# Side-chain changes in a minibinder against an oxidoreductase-like domain-containing protein

The target was an oxidoreductase-like domain-containing protein from Burkholderiales.

Target sequence: MHEESQNKLPTNAEQARQWIADLLGQLAQRGMSFRNPPEEPTSCCGRGCNGCVWEGYLGAAGYWCEQVREILLNKSQA

Starting binder sequence: SLEEEKFRRIFRRIIARGTLEGLPEEVKKQMFMALKLLLRSPEAVEEIIRKGDKERFRRKMEAMVKYDPEAREELEMVYRAIFGD

Computed backbone of the complex, before any changes:
């Protein structure tokens, strides 16, 4: 089972939206600020929604989410 | 997991190749996270290293950085470690 090594990468735009919304809510609950999440692309690059444009967005969304998770973890352990 | 272990082995090779063992651990952690999210699988990382495909790496990097500029510094360090430029 290889999901664990990729559990930080959203698999599609819907999952990315869900993770970002959840993490933004957690930041707000703690009165914390962080940079804005990546904006979702408005079009596909001709390879469907999993093309190079979406790969870039999903990677960026995953990186943003991981950084927020680290901030929340460090703050909660203080 | 087996996939995570493959990524860690490859990343150690990248660090050694770029002579980056002396970097702060937090910096290497960020580089590792950025690399995994850029390429998604250890196999993709191995292929880019094996082929020396600078253009493919840079294309993927620019696509990701367009949506999150904060990733640029980490990914540029990985690029230099792999390709020596």
């Amino acid at each position: 089972m290889h999901e664990e090594s990729q559990n930080k990468l959203p698999t599609n735009a819907e999952q990315a939206r869900q993770w970002i919304a959840d993490l933004l809510g957690q930041l707000a609950q703690r009165g914390m600020s962080f940079r804005n999440p990546p904006e979702e692309p408005t079009s596909c690059c001709g390879r469907g929604c999993n093309g190079c444009v979406w790969e870039g967005y999903l990677g960026a969304a995953g990186y943003w989410c991981e950084q927020v998770r680290e901030i929340l973890l460090n703050k909660s352990q203080a | 997991s087996l996939e995570e272990e493959k990524f860690r082995r490859i990343f150690r090779r990248i660090i050694a190749r770029g002579t980056l063992e002396g970097l702060p651990e937090e910096v290497k952690k960020q580089m590792f996270m950025a690399l995994k999210l850029l390429l998604r699988s250890p196999e993709a990382v191995e292929e880019i290293i094996r082929k020396g495909d600078k253009e493919r790496f840079r294309r993927k990097m620019e696509a990701m950085v367009k949506y999150d500029p904060e990733a640029r510094e980490e990914l540029e360090m990985v690029y230099r470690a792999i390709f020596g430029d």

All structures and effects on binding described here were computed, and none was measured.

## 1. Position 40

The first step changed R to N at position 40 of the starting binder, a loop site where arginine lay against target L9. Binding was predicted to stay about the same, and the starting design remained the running best. N40 still touched L9, suggesting that this contact required neither the length nor the charge of arginine.

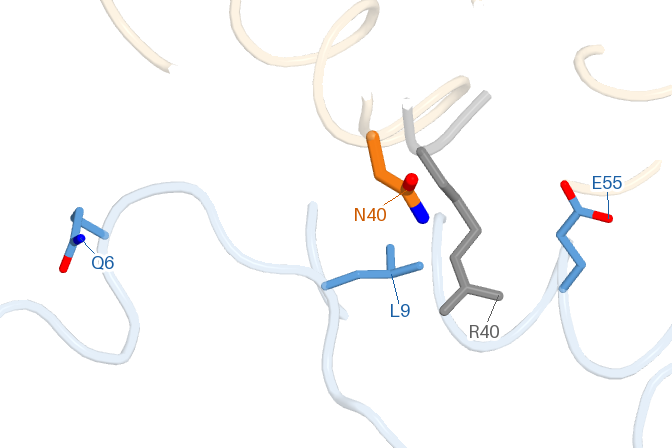
R to N at binder position 40, with the old side chain in gray, the new one in orange, and target Q6, L9 and E55 in blue. In every panel, a dashed line is a polar contact in that particular model; the text follows the consensus of the predictions, so the two can differ.

## 2. Position 68

Binder D68, in a loop, formed a salt bridge with target R35 and rested against target A60. Changing D to N at position 68 was predicted to weaken binding greatly. No reliable bound arrangement emerged. Because asparagine is close to aspartate in size but neutral, the lost charge was the likely cause.

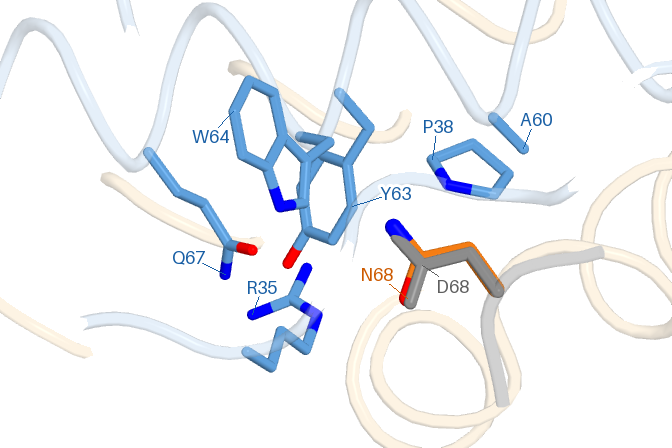
D to N at binder position 68, near target R35, A60 and Y63.

## 3. Positions 67 and 68

This step combined Y to I at position 67 with D to I at position 68. Binder Y67, in helix 4, had contacted target P41, G56 and Y57, while D68 paired with target R35. The variant was predicted to bind far more weakly and could not be placed with confidence. Losing either the aromatic ring or the charge could have been responsible.

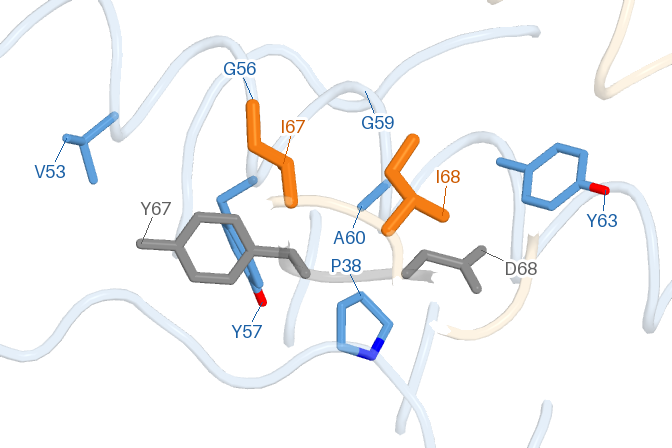
Y to I at binder position 67 and D to I at position 68, near target G56, Y57 and A60.

## 4. Position 7

In helix 1, the change was F to V at position 7, a residue with no persistent target contact. It was expected to hurt severely, and the binding geometry became uncertain. Interface contacts did not explain this, although the large ring may have supported the binder's own fold.

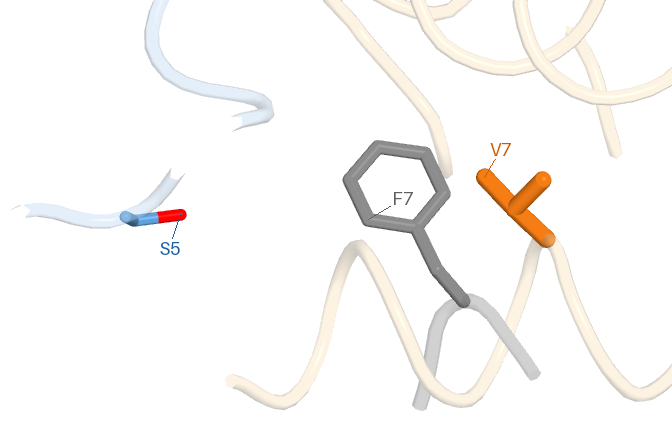
F to V at binder position 7, with target S5.

## 5. Positions 33 and 68

M to K at position 33 accompanied D to K at position 68. Binder M33, in helix 2, had lain against target Y63 and E66, and D68 had bridged to target R35. Together the changes were predicted to weaken binding sharply, leaving no dependable model of the complex. K68 may have been repelled by R35, but its effect was not separated from that of K33.

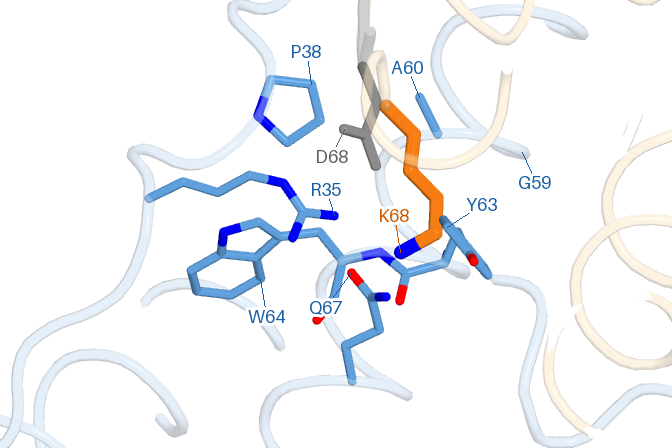
D to K at binder position 68, overlaid on the earlier design's pose, near target R35, A60 and Y63.

## 6. Positions 40 and 64

The next variant carried R to V at position 40 and M to I at position 64. Binder R40 had touched target L9, and M64, in helix 4, had covered target G59, A60 and Y63. The pair was expected to hurt greatly, and the new contacts could not be assigned. Both changes replaced a long, flexible side chain with a short, branched one that perhaps fitted poorly.

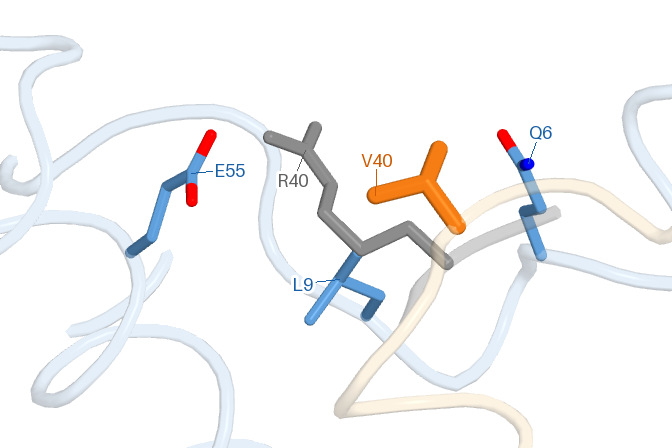
R to V at binder position 40, overlaid on the earlier design's pose, near target Q6, L9 and E55.

## 7. Position 64

M to I at position 64 was then made alone, at the site facing target G59, A60 and Y63. This variant was predicted to bind more weakly, though the drop was smaller than with V40 also present. Its placement was uncertain. Glycine and alanine leave a shallow patch on a helix, which flexible methionine probably reached better than isoleucine.

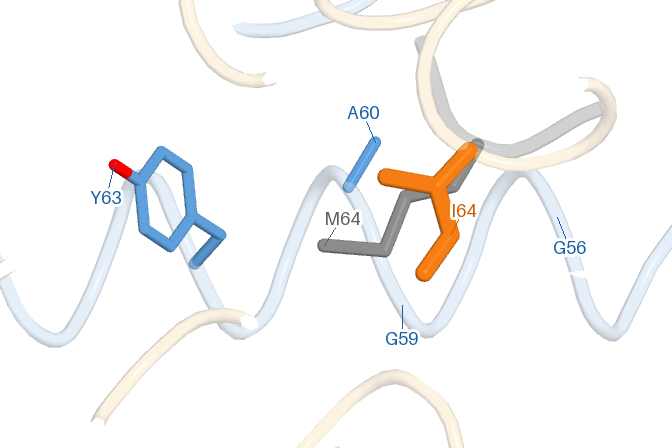
M to I at binder position 64, near target G59, A60 and Y63.

## 8. Position 40

At the loop site beside target L9, this step changed R to M at position 40. The change was predicted to weaken binding substantially, and no convincing complex resulted. Since asparagine had been tolerated and valine had apparently added to the cost of I64, the site seemed to prefer a polar residue. The L9 contact alone did not explain that preference.

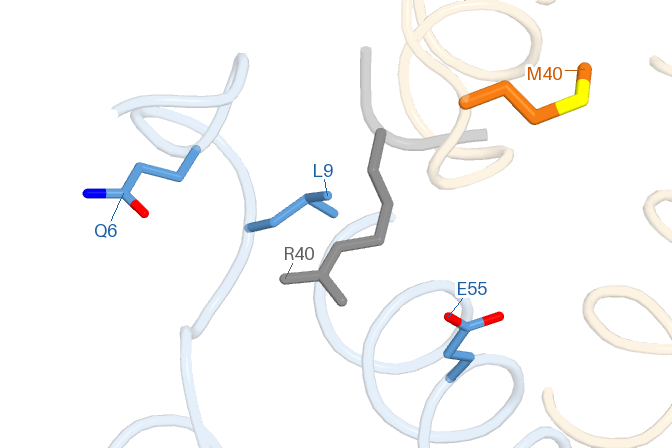
R to M at binder position 40, near target Q6, L9 and E55.

## 9. Position 33

M to Q at position 33 altered the helix 2 residue lying against target Y63 and E66. It was expected neither to help nor to hurt, so the starting design was still the running best. Q33 kept the same partners, probably because glutamine resembles methionine in length and flexibility.

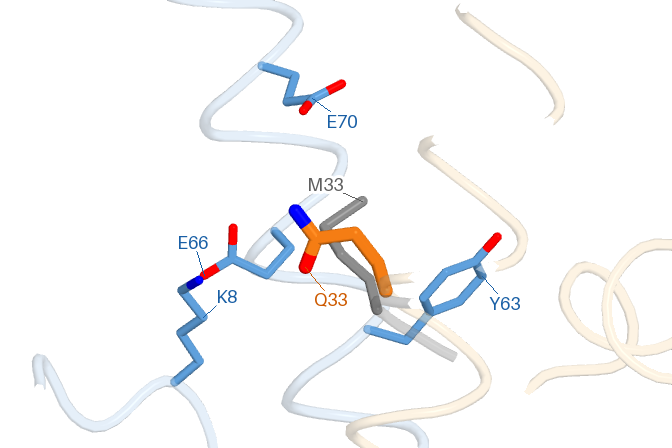
M to Q at binder position 33, near target Y63, E66 and E70.

## 10. Position 67

Y to F at position 67 removed the hydroxyl from the ring that met target P41, G56 and Y57. The variant was predicted to bind more tightly and became the running best. F67 retained those contacts and also reached target V53. A wholly nonpolar ring plausibly suited this patch of proline, valine and aromatic surface, where a hydroxyl could be costly to bury.

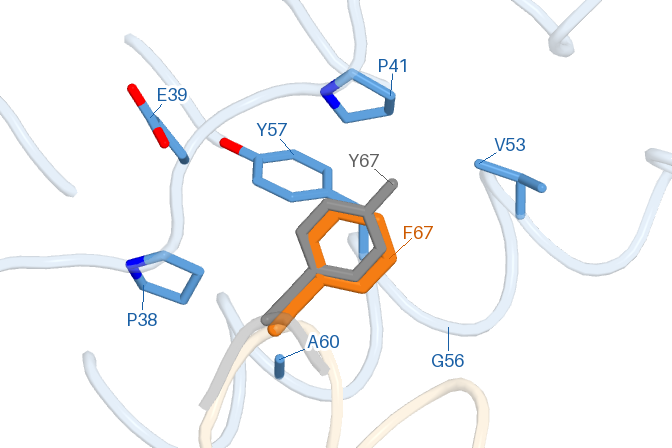
Y to F at binder position 67, near target P41, V53, G56 and Y57.

## 11. Positions 67 and 71

F to M at position 67 was paired with A to Q at position 71. Binder F67 had occupied the patch around target V53 and Y57, and A71, in helix 5, had sat against target Y63. The combination was expected to hurt badly and gave no trustworthy arrangement. Loss of the flat ring, crowding by the larger glutamine, or both may have contributed.

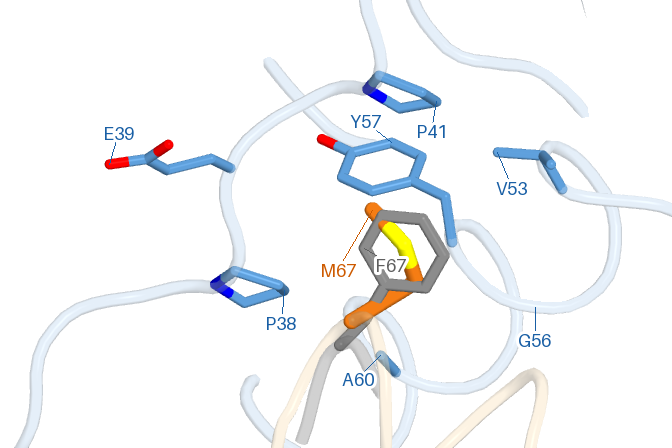
F to M at binder position 67, near target P41, V53 and Y57.

## 12. Positions 4 and 67

This step introduced E to P at position 4 and F to R at position 67. Binder E4, in helix 1, had no lasting target contact, whereas F67 touched target P41, V53, G56 and Y57. The design was predicted to bind much more weakly, and its position on the target was unresolved. Arginine would bring charge to a largely nonpolar patch, and proline might have disturbed helix 1.

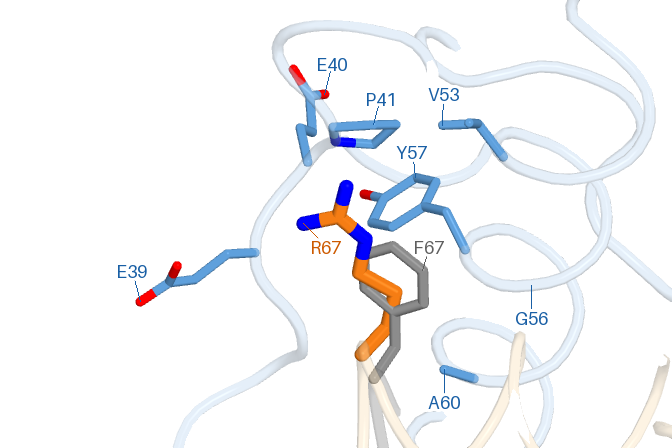
F to R at binder position 67, near target P41, V53 and Y57.

## 13. Positions 33 and 68

M to Y at position 33, beside target Y63 and E66, came with D to R at position 68, the partner of target R35. These changes were predicted to weaken binding greatly, and no reliable contacts could be read. The bulkier Y33 may have played a part, but every variant lacking D68 had fared poorly, consistent with a need for negative charge opposite R35.

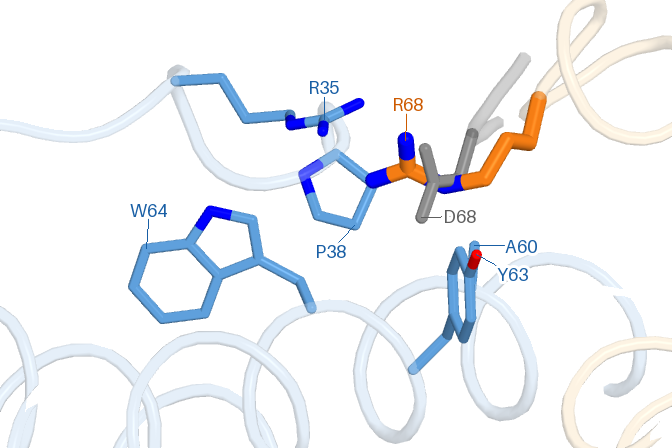
D to R at binder position 68, near target R35, A60 and Y63.

## 14. Position 74

Binder E74, in helix 5, formed a hydrogen bond with target Y63. Changing E to P at position 74 was expected to help, and P74 joined F67 in the running best. The proline only grazed Y63, so the contacts did not account for the gain. Proline usually disrupts helices, but here it may have favorably adjusted the local backbone.

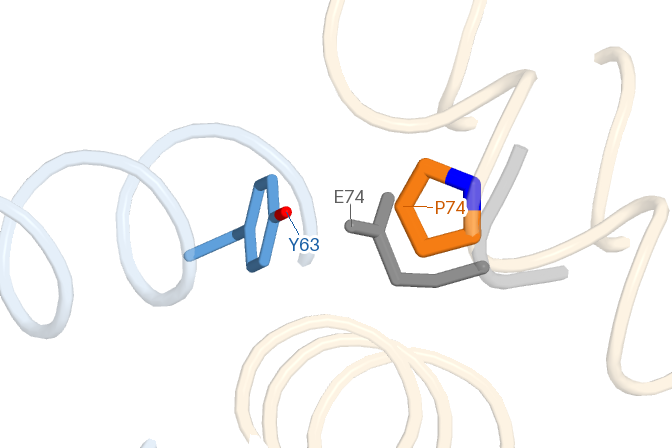
E to P at binder position 74, with target Y63.

## 15. Positions 1 and 67

S to V at position 1 was combined with F to I at position 67. The binder's terminal S1 had brushed target E4, and F67 had contacted target P41, V53, G56 and Y57. This variant was predicted to bind far more weakly and was set aside.

V1 lightly touched target Q6. I67 kept G56 and Y57 but exchanged P41 and V53 for target P38 and A60, and a salt bridge from binder R40 to target E55 disappeared. Although never isolated, the loss of an aromatic ring at position 67 had accompanied a large decline each time, making it the likelier cause.

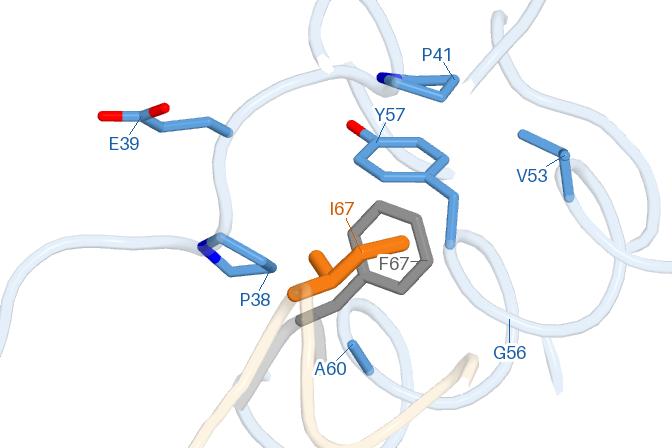
F to I at binder position 67, near target P38, P41, V53, Y57 and A60.

## 16. Positions 4 and 37

The changes were E to L at position 4 and L to A at position 37. Binder E4 had lacked a stable partner on the target, while L37, in helix 2, had lain against target L9, G59, G62 and Y63. The pair was predicted to strengthen binding, and both changes entered the running best.

L4 now met target N7, and A37 touched only Y63. Binder M33 gained contact with target Q67, and binder K36 formed a salt bridge with target E66. Binder R40 lost its bridge to target E55 but made a hydrogen bond to the backbone of target P10. Alanine may have let helix 2 settle closer while leucine added packing, though neither change could be credited alone.

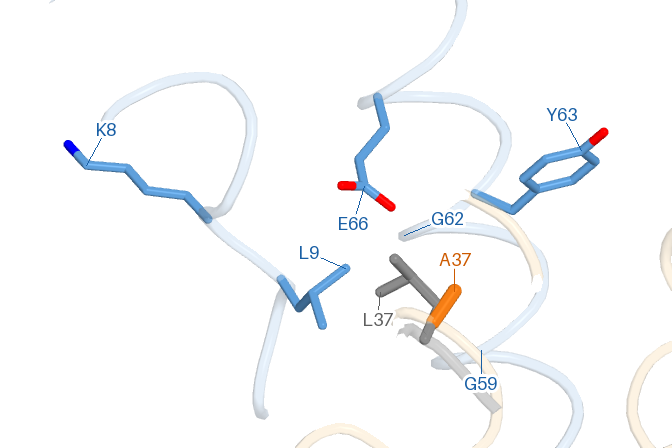
L to A at binder position 37, near target L9, G59, G62 and Y63.

## 17. Position 37

A to W at position 37 replaced the methyl group touching target Y63 with a large aromatic side chain. The change was expected to hurt, so A37 was kept. W37 contacted target G59, G62 and Y63 and formed a hydrogen bond with target E66. Despite these additions, its bulk may have held helix 2 away from its preferred position, as leucine's perhaps had.

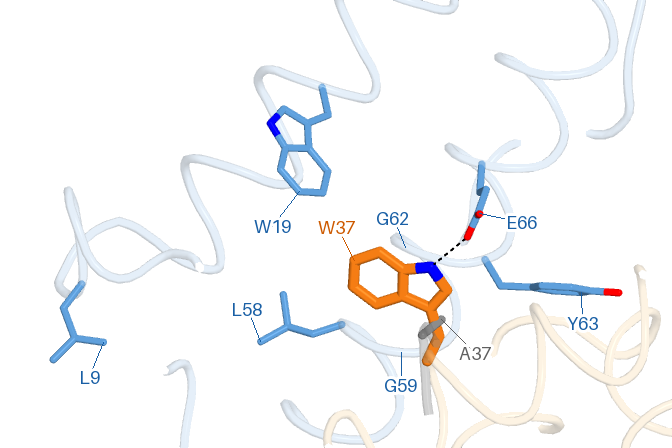
A to W at binder position 37, near target G59, G62, Y63 and E66.

## 18. Position 63

Binder A63, in helix 4, made only glancing contact with target C52 and G56. With A to V at position 63, predicted binding was essentially unchanged, and the running best stood. V63 also skimmed target V53, but all its contacts stayed slight, suggesting a peripheral site with some spare room.

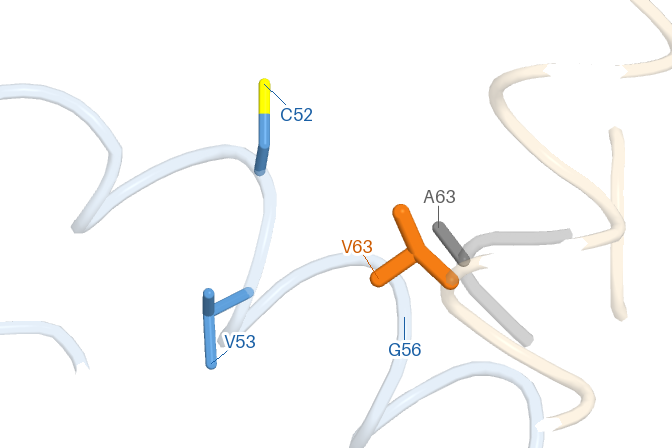
A to V at binder position 63, near target C52, V53 and G56.

## Overall best design and the target's preferences

The best design came from step 16 and was predicted to bind far more tightly than the start. It carried E to L at position 4, L to A at position 37, Y to F at position 67 and E to P at position 74.

Final binder sequence: SLELEKFRRIFRRIIARGTLEGLPEEVKKQMFMALKALLRSPEAVEEIIRKGDKERFRRKMEAMVKFDPEAREPLEMVYRAIFGD

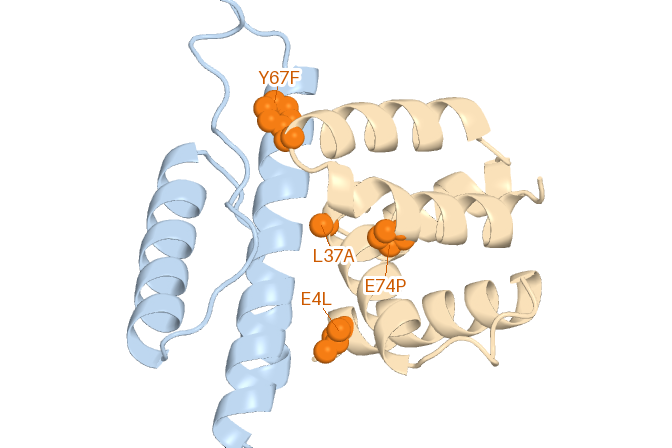
The whole final complex, with the target in pale blue, the binder in pale orange and the side chains that differ from the start as orange spheres.

The predictions favored a binder that surrounded target Y63, using M33, A34, A37, M64 and A71 for packing and Q30 for a hydrogen bond. They preferred phenylalanine at position 67 against target P41, V53, G56 and Y57, aspartate at position 68 opposite target R35, and flexible methionine at position 64 over target G59 and A60. Binder K29, K36 and K60 complemented target E70, E66 and E55, respectively, although these lysines were not varied.

The computed results also favored a small residue at position 37 together with L4, a polar residue at position 40, and methionine or glutamine at position 33. Binder F7 and P74 were preferred despite little direct contact. The predictions argued against removing the negative charge at position 68, placing isoleucine at position 64, putting tryptophan at position 37, making position 40 hydrophobic or shrinking F7 and, on the evidence of combined changes, against giving up the aromatic ring at position 67.